# Reading an antibody interface on Excisionase

The surface of Excisionase that this antibody Fv covers centres on a loop bearing two leucines and an arginine. Around it lie a charged helical stretch, a short strand, a proline-containing loop and a second helix. The structures described here, and every verdict on whether binding rises, falls or holds, come from computation rather than measurement.

Target sequence: MNNIVLLVPNDWVSEKVLIAVTGLKPGTITRARKESWLLGREYLHISPDGNPKPSSECMYNRKAVDQWIEAQKKNQPGAKTA

Starting antibody: VH: QVQLVQSGAEVKKPGASVKVSCKASGYDFALYYMHWVRQAPGQGLEWMGYINNVERSTKYNEKFKGKATMTSDTSASTAYMELSSLRSDDTAVYYCARISFRYLGLYYWGQGTTVTVSS VL: DIVMTQSPSTLSASVGDRVTITCKASQSVFSYVAWYQQKPGKAPKLLISDASTLASGVPSRFSGSGSGTEFTLTISSLQPDDFATYFCQQDLGGRFTFGQGTKLEIK

The two are predicted to dock like this:
């Protein structure tokens, strides 16, 4: 049987999980942080001591990322000609 | 406790440049974006862009590409916005602003820097 | 570019009135709308974020609602301190756009 397990993870997930559930490539994620995503909306830095630095690991809000993807329907290549 | 203190008013002639500073205190400057917003006399707010201190990148409103250059000095906890080739329609109040993670809106604002461009 | 269109541009009202300011987005911005109050010579003050979340220190007579393309700011019982200009703002995709503003004047 196909394992369709609806594990509803936290809204905030690691980059590995984000890639697995969205199909976004690591390079896309990096560019999105630089050019589109807001710290605190689509991503956060975390660290074990609770005091993250710019080099600290990122966590991602998968629902905010999904909304960011959905918003791009209007701008698809050929949308203006279709 | 978070404070954004901007440099003083500037009067410039057309063709000159100006560099506005925004000194931050009360938080770890390197962990936050700094946004810049302008307001021409009697007009509304215009977002100019941000410097992302975390990713070491900038994003500009297309209207201000080539006009504005945003930089920062993390060791001085200071953001800068330079306007080049000033024209009279660059006359405005320029604000620096930072988001609050709790609200994700521009919660912290500098007092504004008035730049007047006149011949 | 996502255009935020506010209405009305100017609103005259009396103390105690209930007032509503509307903001329309040119495309869905989900709940990514903030509202600001600005008095002459002062920096804007954040009132509402995420369409309906009241910022710290903002009186409870202010409220926000809406999602998608239509958003409202409501002041339930207008006070003298509320006469100011109000701006909505969206930030979808890290690109910020303000409405043109609504000046709330004493009648």
């Amino acid at each position: 049987m196909n394992n369709i397990v609806l594990l509803v993870p936290n809204d905030w997930v690691s980059e590995k999980v984000l890639i697995a559930v969205t199909g976004l490539k690591p390079g896309t994620i990096t560019r999105a942080r630089k050019e589109s995503w807001l710290l605190g909306r689509e991503y956060l830095h975390i660290s074990p001591d609770g005091n993250p630095k710019p080099s600290s690991e990122c966590m991602y809000n998968r629902k905010a990322v999904d909304q960011w993807i959905e918003a791009q329907k209007k701008n698809q290549p050929g949308a203006k000609t279709a | 406790q978070v404070q954004l203190v901007q440099s003083g008013a500037e009067v410039k002639k057309p063709g000159a440049s100006v560099k506005v500073s925004c000194k931050a205190s009360g938080y770890d400057f390197a962990l936050y974006y700094m946004h810049w917003v302008r307001q021409a006399p009697g007009q509304g707010l215009e977002w100019m862009g941000y410097i992302n201190n975390v990713e070491r990148s900038t994003k500009y409103n297309e209207k201000f590409k080539g006009k504005a250059t945003m930089t920062s000095d993390t060791s001085a906890s200071t953001a800068y916005m330079e306007l080049s080739s000033l024209r009279s329609d660059d006359t405005a109040v320029y604000y620096c602003a930072r988001i609050s993670f709790r609200y994700l809106g521009l919660y912290y604002w500098g007092q504004g820097t008035t730049v007047t461009v006149s011949s | 570019d996502i255009v935020m269109t506010q209405s009305p541009s100017t609103l005259s009202a009396s103390v105690g009135d209930r007032v509503t300011i509307t903001c329309k987005a040119s495309q869905s911005v989900f709940s990514y709308v903030a509202w600001y109050q600005q008095k002459p010579g002062k920096a804007p003050k954040l009132l509402i974020s995420d369409a309906s979340t009241l910022a710290s220190g903002v009186p409870s007579r202010f409220s926000g609602s809406g999602s998608g393309t239509e958003f409202t700011l409501t002041i339930s019982s207008l006070q003298p301190d509320d006469f100011a200009t109000y701006f909505c703002q969206q930030d979808l995709g890290g690109r910020f756009t303000f409405g043109q503003g609504t000046k709330l004047e004493i009648k």

Numbering runs sequentially along each chain. Antibody residues are marked VH or VL, and unmarked residues belong to the target. Each trial modifies the current lead, initially the starting antibody, and is compared with it.

## CDR-L3, CDR-H1 and neighbouring loops

Q: In trial 1, what does VL Asp91→Glu do in CDR-L3?

A: Computed binding goes down, and the replacement is dropped. VL Asp91 rests against Leu38 and forms a salt bridge with Arg41, whereas the variant cannot be placed reliably on the target. Glutamate keeps the charge, so its extra length is the likely problem.

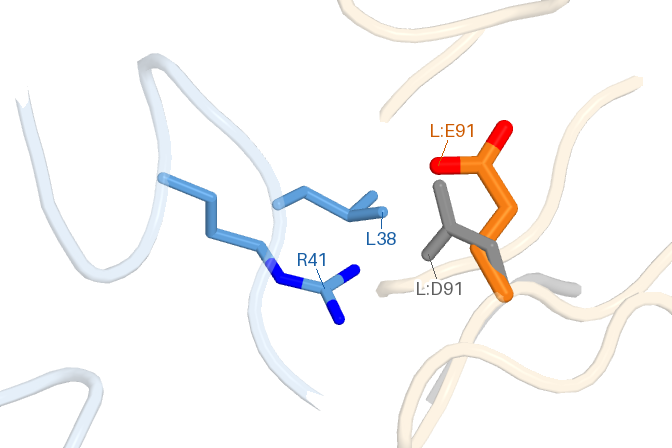
VL Asp91→Glu beside Leu38 and Arg41, with the old side chain gray, the new one orange and target residues blue. Only one of the repeated predictions is pictured each time, with dashes for its possible hydrogen bonds; the text counts only contacts that most of the models share.

Q: How does trial 2 fare, with VH Glu55→Trp + VL Tyr32→Ile + VL Asp91→Tyr + VL Gly93→Leu?

A: It scores far below the current lead and is discarded. No trustworthy bound structure emerges. The replacements remove the salt-bridge partners of Arg33 and Arg41, along with the tyrosine that hydrogen-bonds to Gln67. Those losses plausibly matter, but none can be blamed individually.

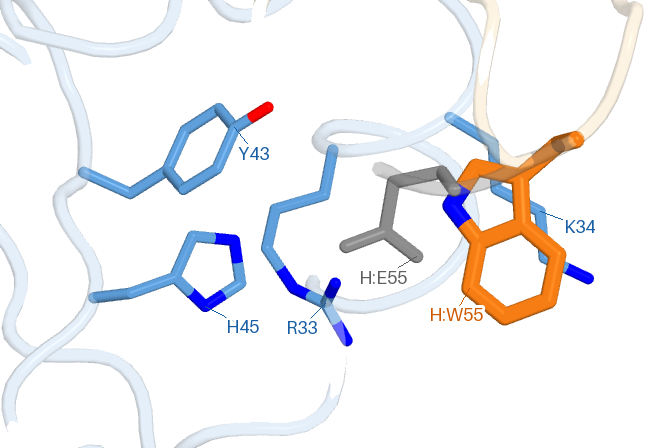
VH Glu55→Trp with Arg33, Lys34, Tyr43 and His45.

Q: What follows from VH Leu31→Ile + VH Ser100→Asp + VL Asp91→Ser + VL Gly93→Asn in trial 3?

A: Predicted binding is stronger, and all four enter the current lead. VL Ser91 hydrogen-bonds to Arg41 through both backbone and side chain, in place of the salt bridge. VH Ile31 keeps Lys53 and Pro54 but loses Pro52, VL Asn93 only grazes the target, and VH Asp100 makes no lasting contact. The new hydrogen bonds may help, though the gain belongs to the set.

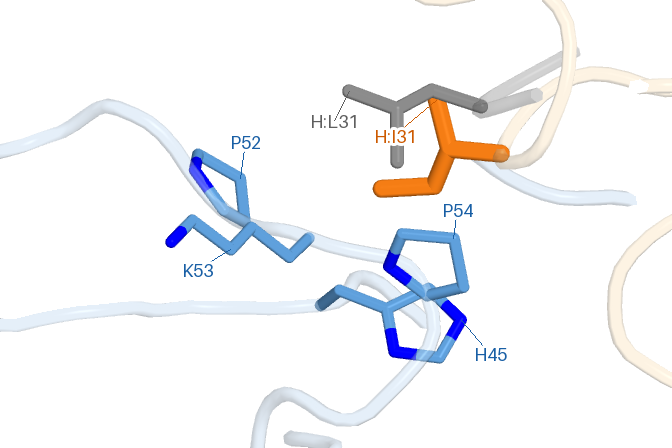
VH Leu31→Ile with His45, Pro52, Lys53 and Pro54.

Q: Trial 4 makes the reversion VH Ile31→Leu in CDR-H1. What happens?

A: Computed binding is about the same, so VH Ile31 stays. Both isomers lie against Lys53 and Pro54, and either seems to suit this patch. The previous gain therefore probably arises among the other three replacements.

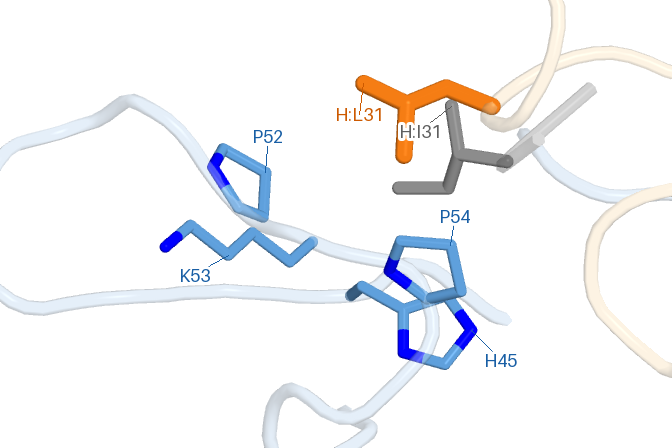
VH Ile31→Leu near His45, Pro52, Lys53 and Pro54.

## CDR-H2 along the charged helix and Pro54

Q: What is the effect of VH Glu55→Asp in trial 5?

A: The variant is predicted to bind more weakly and is set aside. VH Glu55 lies along Arg33 and Lys34, pairing its charge with Arg33. The shorter aspartate pairs with Lys34 instead, and VH Tyr33 loses contact with Trp37 and Leu38. Despite new contacts elsewhere, glutamate's reach appears to seat the antibody better.

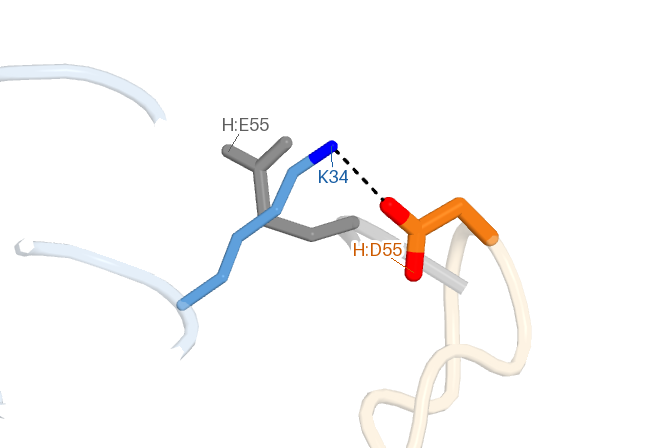
VH Glu55→Asp beside Lys34, with the old antibody laid onto the new pose.

Q: How does VH Lys59→Ser compare in trial 6?

A: It scores about level with the current lead and is not adopted. Serine, like lysine, touches Glu35 and hydrogen-bonds to its backbone, suggesting that the positive charge is dispensable.

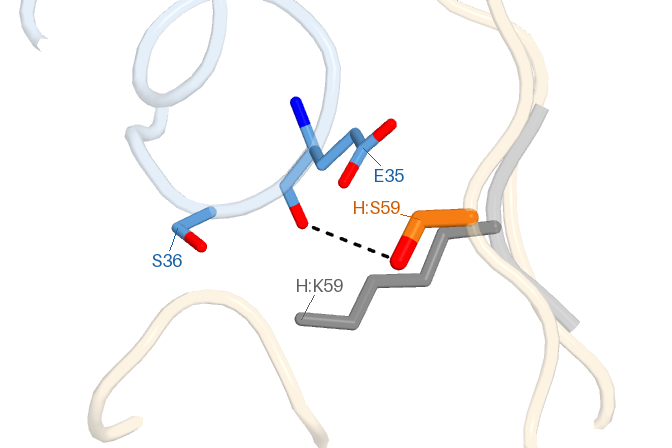
VH Lys59→Ser with Glu35 and Ser36.

Q: Trial 7 introduces VH Val54→Leu. What is the result?

A: Predicted binding is weaker, so valine remains. Both side chains meet Pro54, but in the variant VH Tyr33 loses its contacts with Trp37, Leu38 and Tyr43. The larger leucine may nudge the antibody away from the central loop.

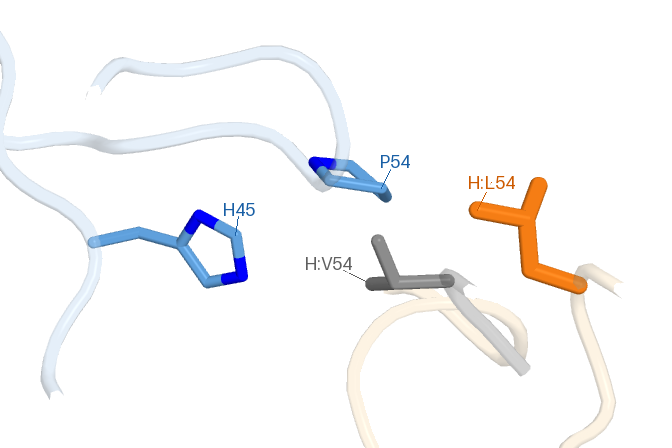
VH Val54→Leu with His45 and Pro54.

Q: What does VH Val54→Pro do in trial 8?

A: Computed binding holds steady, and the current lead keeps valine. Proline preserves the Pro54 contact without altering others, which fits a preference for compact side chains here.

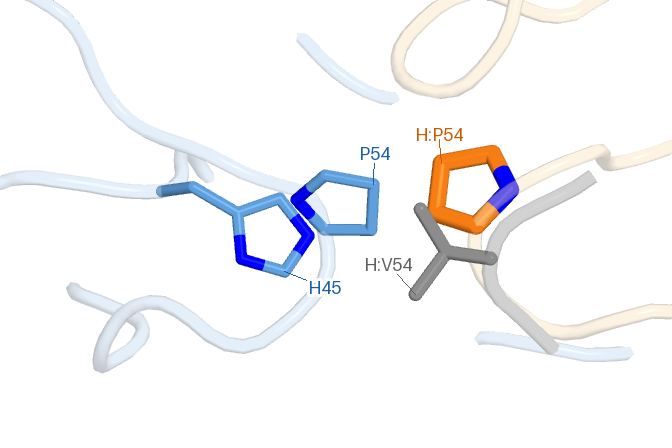
VH Val54→Pro with His45 and Pro54.

## The VL contacts around Ser36 and Arg41

Q: Where does trial 9 stand, with VH Ile31→Leu + VH Lys59→His + VL Tyr32→Leu + VL Gly94→Phe?

A: Computed binding drops sharply, and the set is rejected. How the variant would sit is uncertain. In the current lead, VL Tyr32 contacts Arg41 and Gln67, while VL Gly94 makes a backbone-to-backbone hydrogen bond with Ser36, a close approach that phenylalanine might obstruct. VH Ile31→Leu is neutral alone, so suspicion falls on the other three.

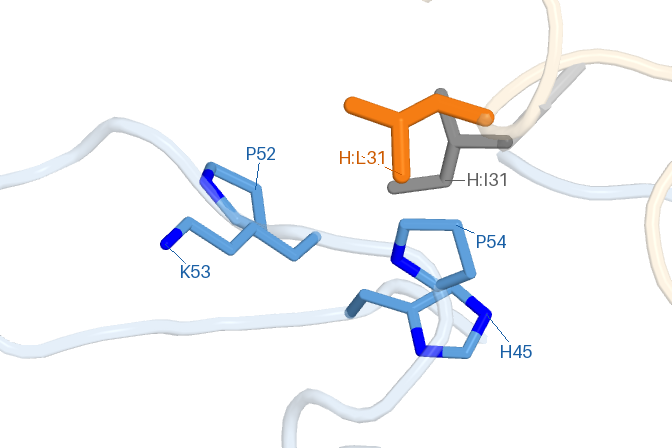
VH Ile31→Leu near His45, Pro52, Lys53 and Pro54, with the variant laid onto the earlier design's pose.

Q: What comes of VL Ser91→Glu in trial 10?

A: The variant is predicted to bind far more weakly, and serine stays. The serine hydrogen-bonds to Arg41, while glutamate again yields no dependable model of the complex. An opposite charge seems insufficient beside this arginine, perhaps because there is little room.

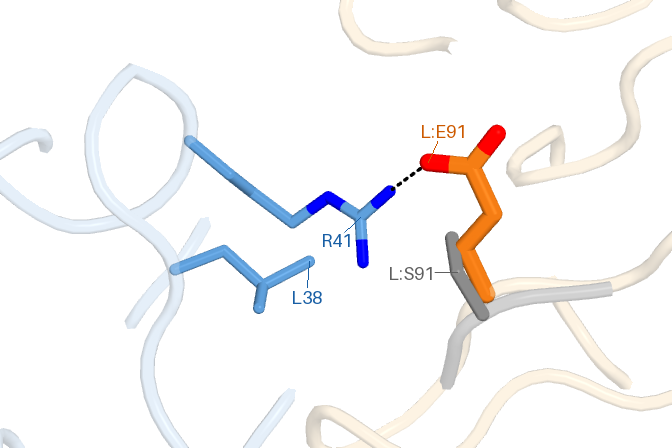
VL Ser91→Glu with Leu38 and Arg41.

## CDR-H3 on the central loop

Q: In trial 11, how does VH Leu104→Met fare?

A: Computed binding goes up, and methionine joins the current lead. It retains leucine's contacts with Gly40 and Arg41 and also reaches Leu38, while VH Asn52 gains a hydrogen bond to Tyr43. A flexible, unbranched side chain probably follows this surface more closely.

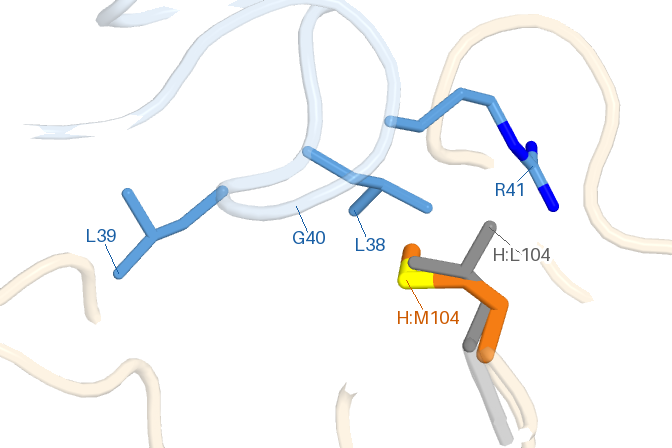
VH Leu104→Met with Leu38, Leu39, Gly40 and Arg41.

Q: Trial 12 makes VH Phe101→Leu. What happens?

A: It scores above the current lead and takes its place. Phenylalanine covers Leu39, Gly40 and Leu44, whereas leucine meets only Leu39. VH Tyr32 now also touches Leu39, and the bond from VH Asn52 to Tyr43 disappears. A snugger fit around Leu39 is possible, but the contacts do not clearly explain the gain.

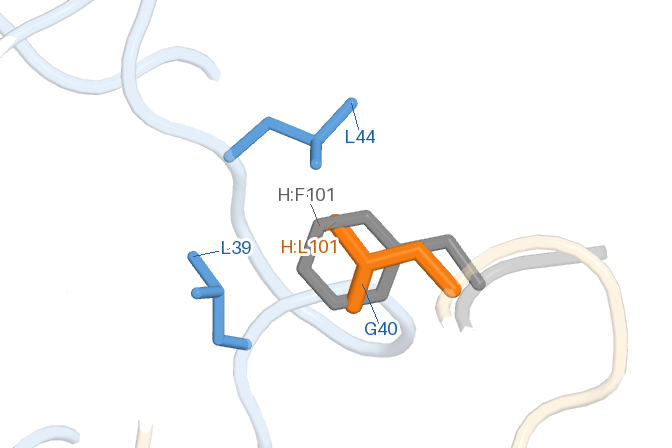
VH Phe101→Leu with Leu39, Gly40 and Leu44.

## CDR-H1 and CDR-L1

Q: What is the outcome of VH Ile31→Trp + VH Tyr33→Arg + VL Phe30→Leu + VL Leu92→Asn in trial 13?

A: Predicted binding is much weaker, and none is kept. VH Trp31 adds contact with Leu39, but VH Arg33, though bonded to the target's backbone, lacks tyrosine's packing against Leu38 and Leu39. The VL replacements give up Glu70 and Ala71, and VH Glu55 loses its salt bridge to the target's Arg33. Lost packing and charge pairing may both contribute.

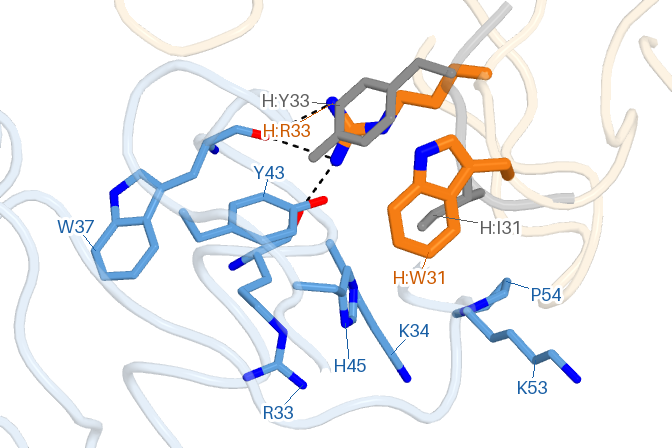
VH Ile31→Trp + VH Tyr33→Arg with the target's Arg33, Lys34, Trp37, Tyr43, His45, Lys53 and Pro54.

Q: How does VL Tyr32→Arg compare in trial 14?

A: It scores far below the current lead, which keeps tyrosine. Arginine preserves the Arg41 and Gln67 contacts, adding a salt bridge to Glu42 and a hydrogen bond to the Ala64 backbone. However, it puts positive charge next to Arg41, and VH Tyr33 loses Leu39. Repulsion likely outweighs the added bonds.

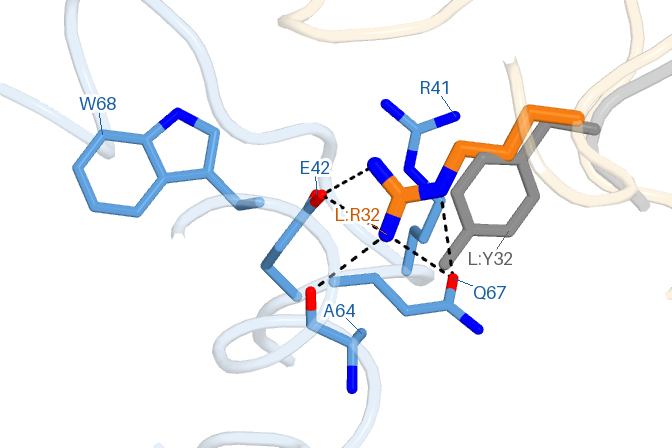
VL Tyr32→Arg with Arg41, Glu42, Ala64, Gln67 and Trp68.

Q: What does VH Tyr33→Phe do in trial 15?

A: Predicted binding is essentially unchanged, and tyrosine is retained. Phenylalanine gives up the hydrogen bonds to Tyr43 and the Trp37 backbone but still presses against Leu38 and Leu39. The ring appears to matter more than the hydroxyl.

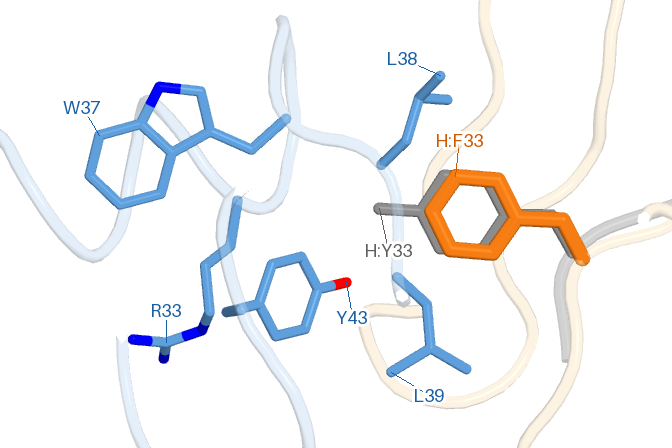
VH Tyr33→Phe with the target's Arg33, Trp37, Leu38, Leu39 and Tyr43.

Q: Trial 16 introduces VL Gln27→Tyr. What follows?

A: The two designs score about alike, so glutamine stays. Tyrosine keeps the Lys74 contact and adds a hydrogen bond to its backbone, and VL Ile2 also meets Lys74. These additions may count for little because water competes at the interface's edge.

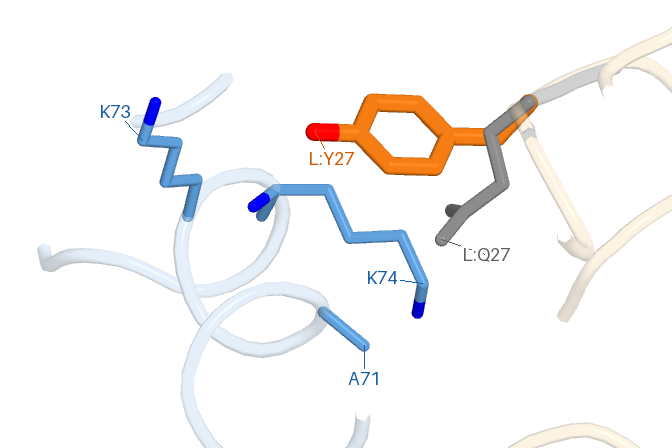
VL Gln27→Tyr with Ala71, Lys73 and Lys74.

## The whole interface

The best design is that of trial 12, which has a confidently modelled interface and is predicted to bind far more tightly than the start. It carries VH Leu31→Ile + VH Ser100→Asp + VH Phe101→Leu + VH Leu104→Met + VL Asp91→Ser + VL Gly93→Asn.

Final antibody: VH: QVQLVQSGAEVKKPGASVKVSCKASGYDFAIYYMHWVRQAPGQGLEWMGYINNVERSTKYNEKFKGKATMTSDTSASTAYMELSSLRSDDTAVYYCARIDLRYMGLYYWGQGTTVTVSS VL: DIVMTQSPSTLSASVGDRVTITCKASQSVFSYVAWYQQKPGKAPKLLISDASTLASGVPSRFSGSGSGTEFTLTISSLQPDDFATYFCQQSLNGRFTFGQGTKLEIK

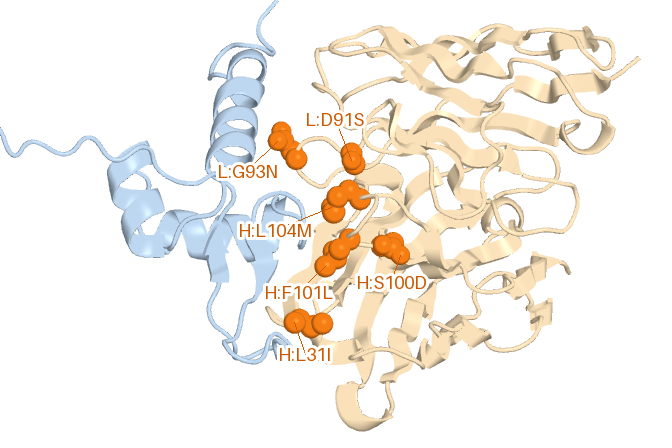
The final complex, with the target pale blue, the antibody pale orange and side chains that differ from the start as orange spheres.

The predictions favor hydrophobic cover for the loop around Leu38 and Leu39: an aromatic ring at VH 33, leucine at VH 101 and methionine at VH 104. Around Arg41 they favor VL Tyr32 and a small polar residue at VL 91, although serine's benefit is seen only in combination. In CDR-H2 they prefer glutamate at VH 55, long enough to reach the target's Arg33, and compact valine or proline at VH 54. VH 31, VH 59 and VL 27 each tolerate the alternative tried alone.

They argue against glutamate at VL 91, arginine at VL 32, aspartate at VH 55 and leucine at VH 54, and, less directly, against bulk in place of VL Gly94. On this surface, side chains of suitable size and charge appear to serve predicted binding better than simply adding bonds.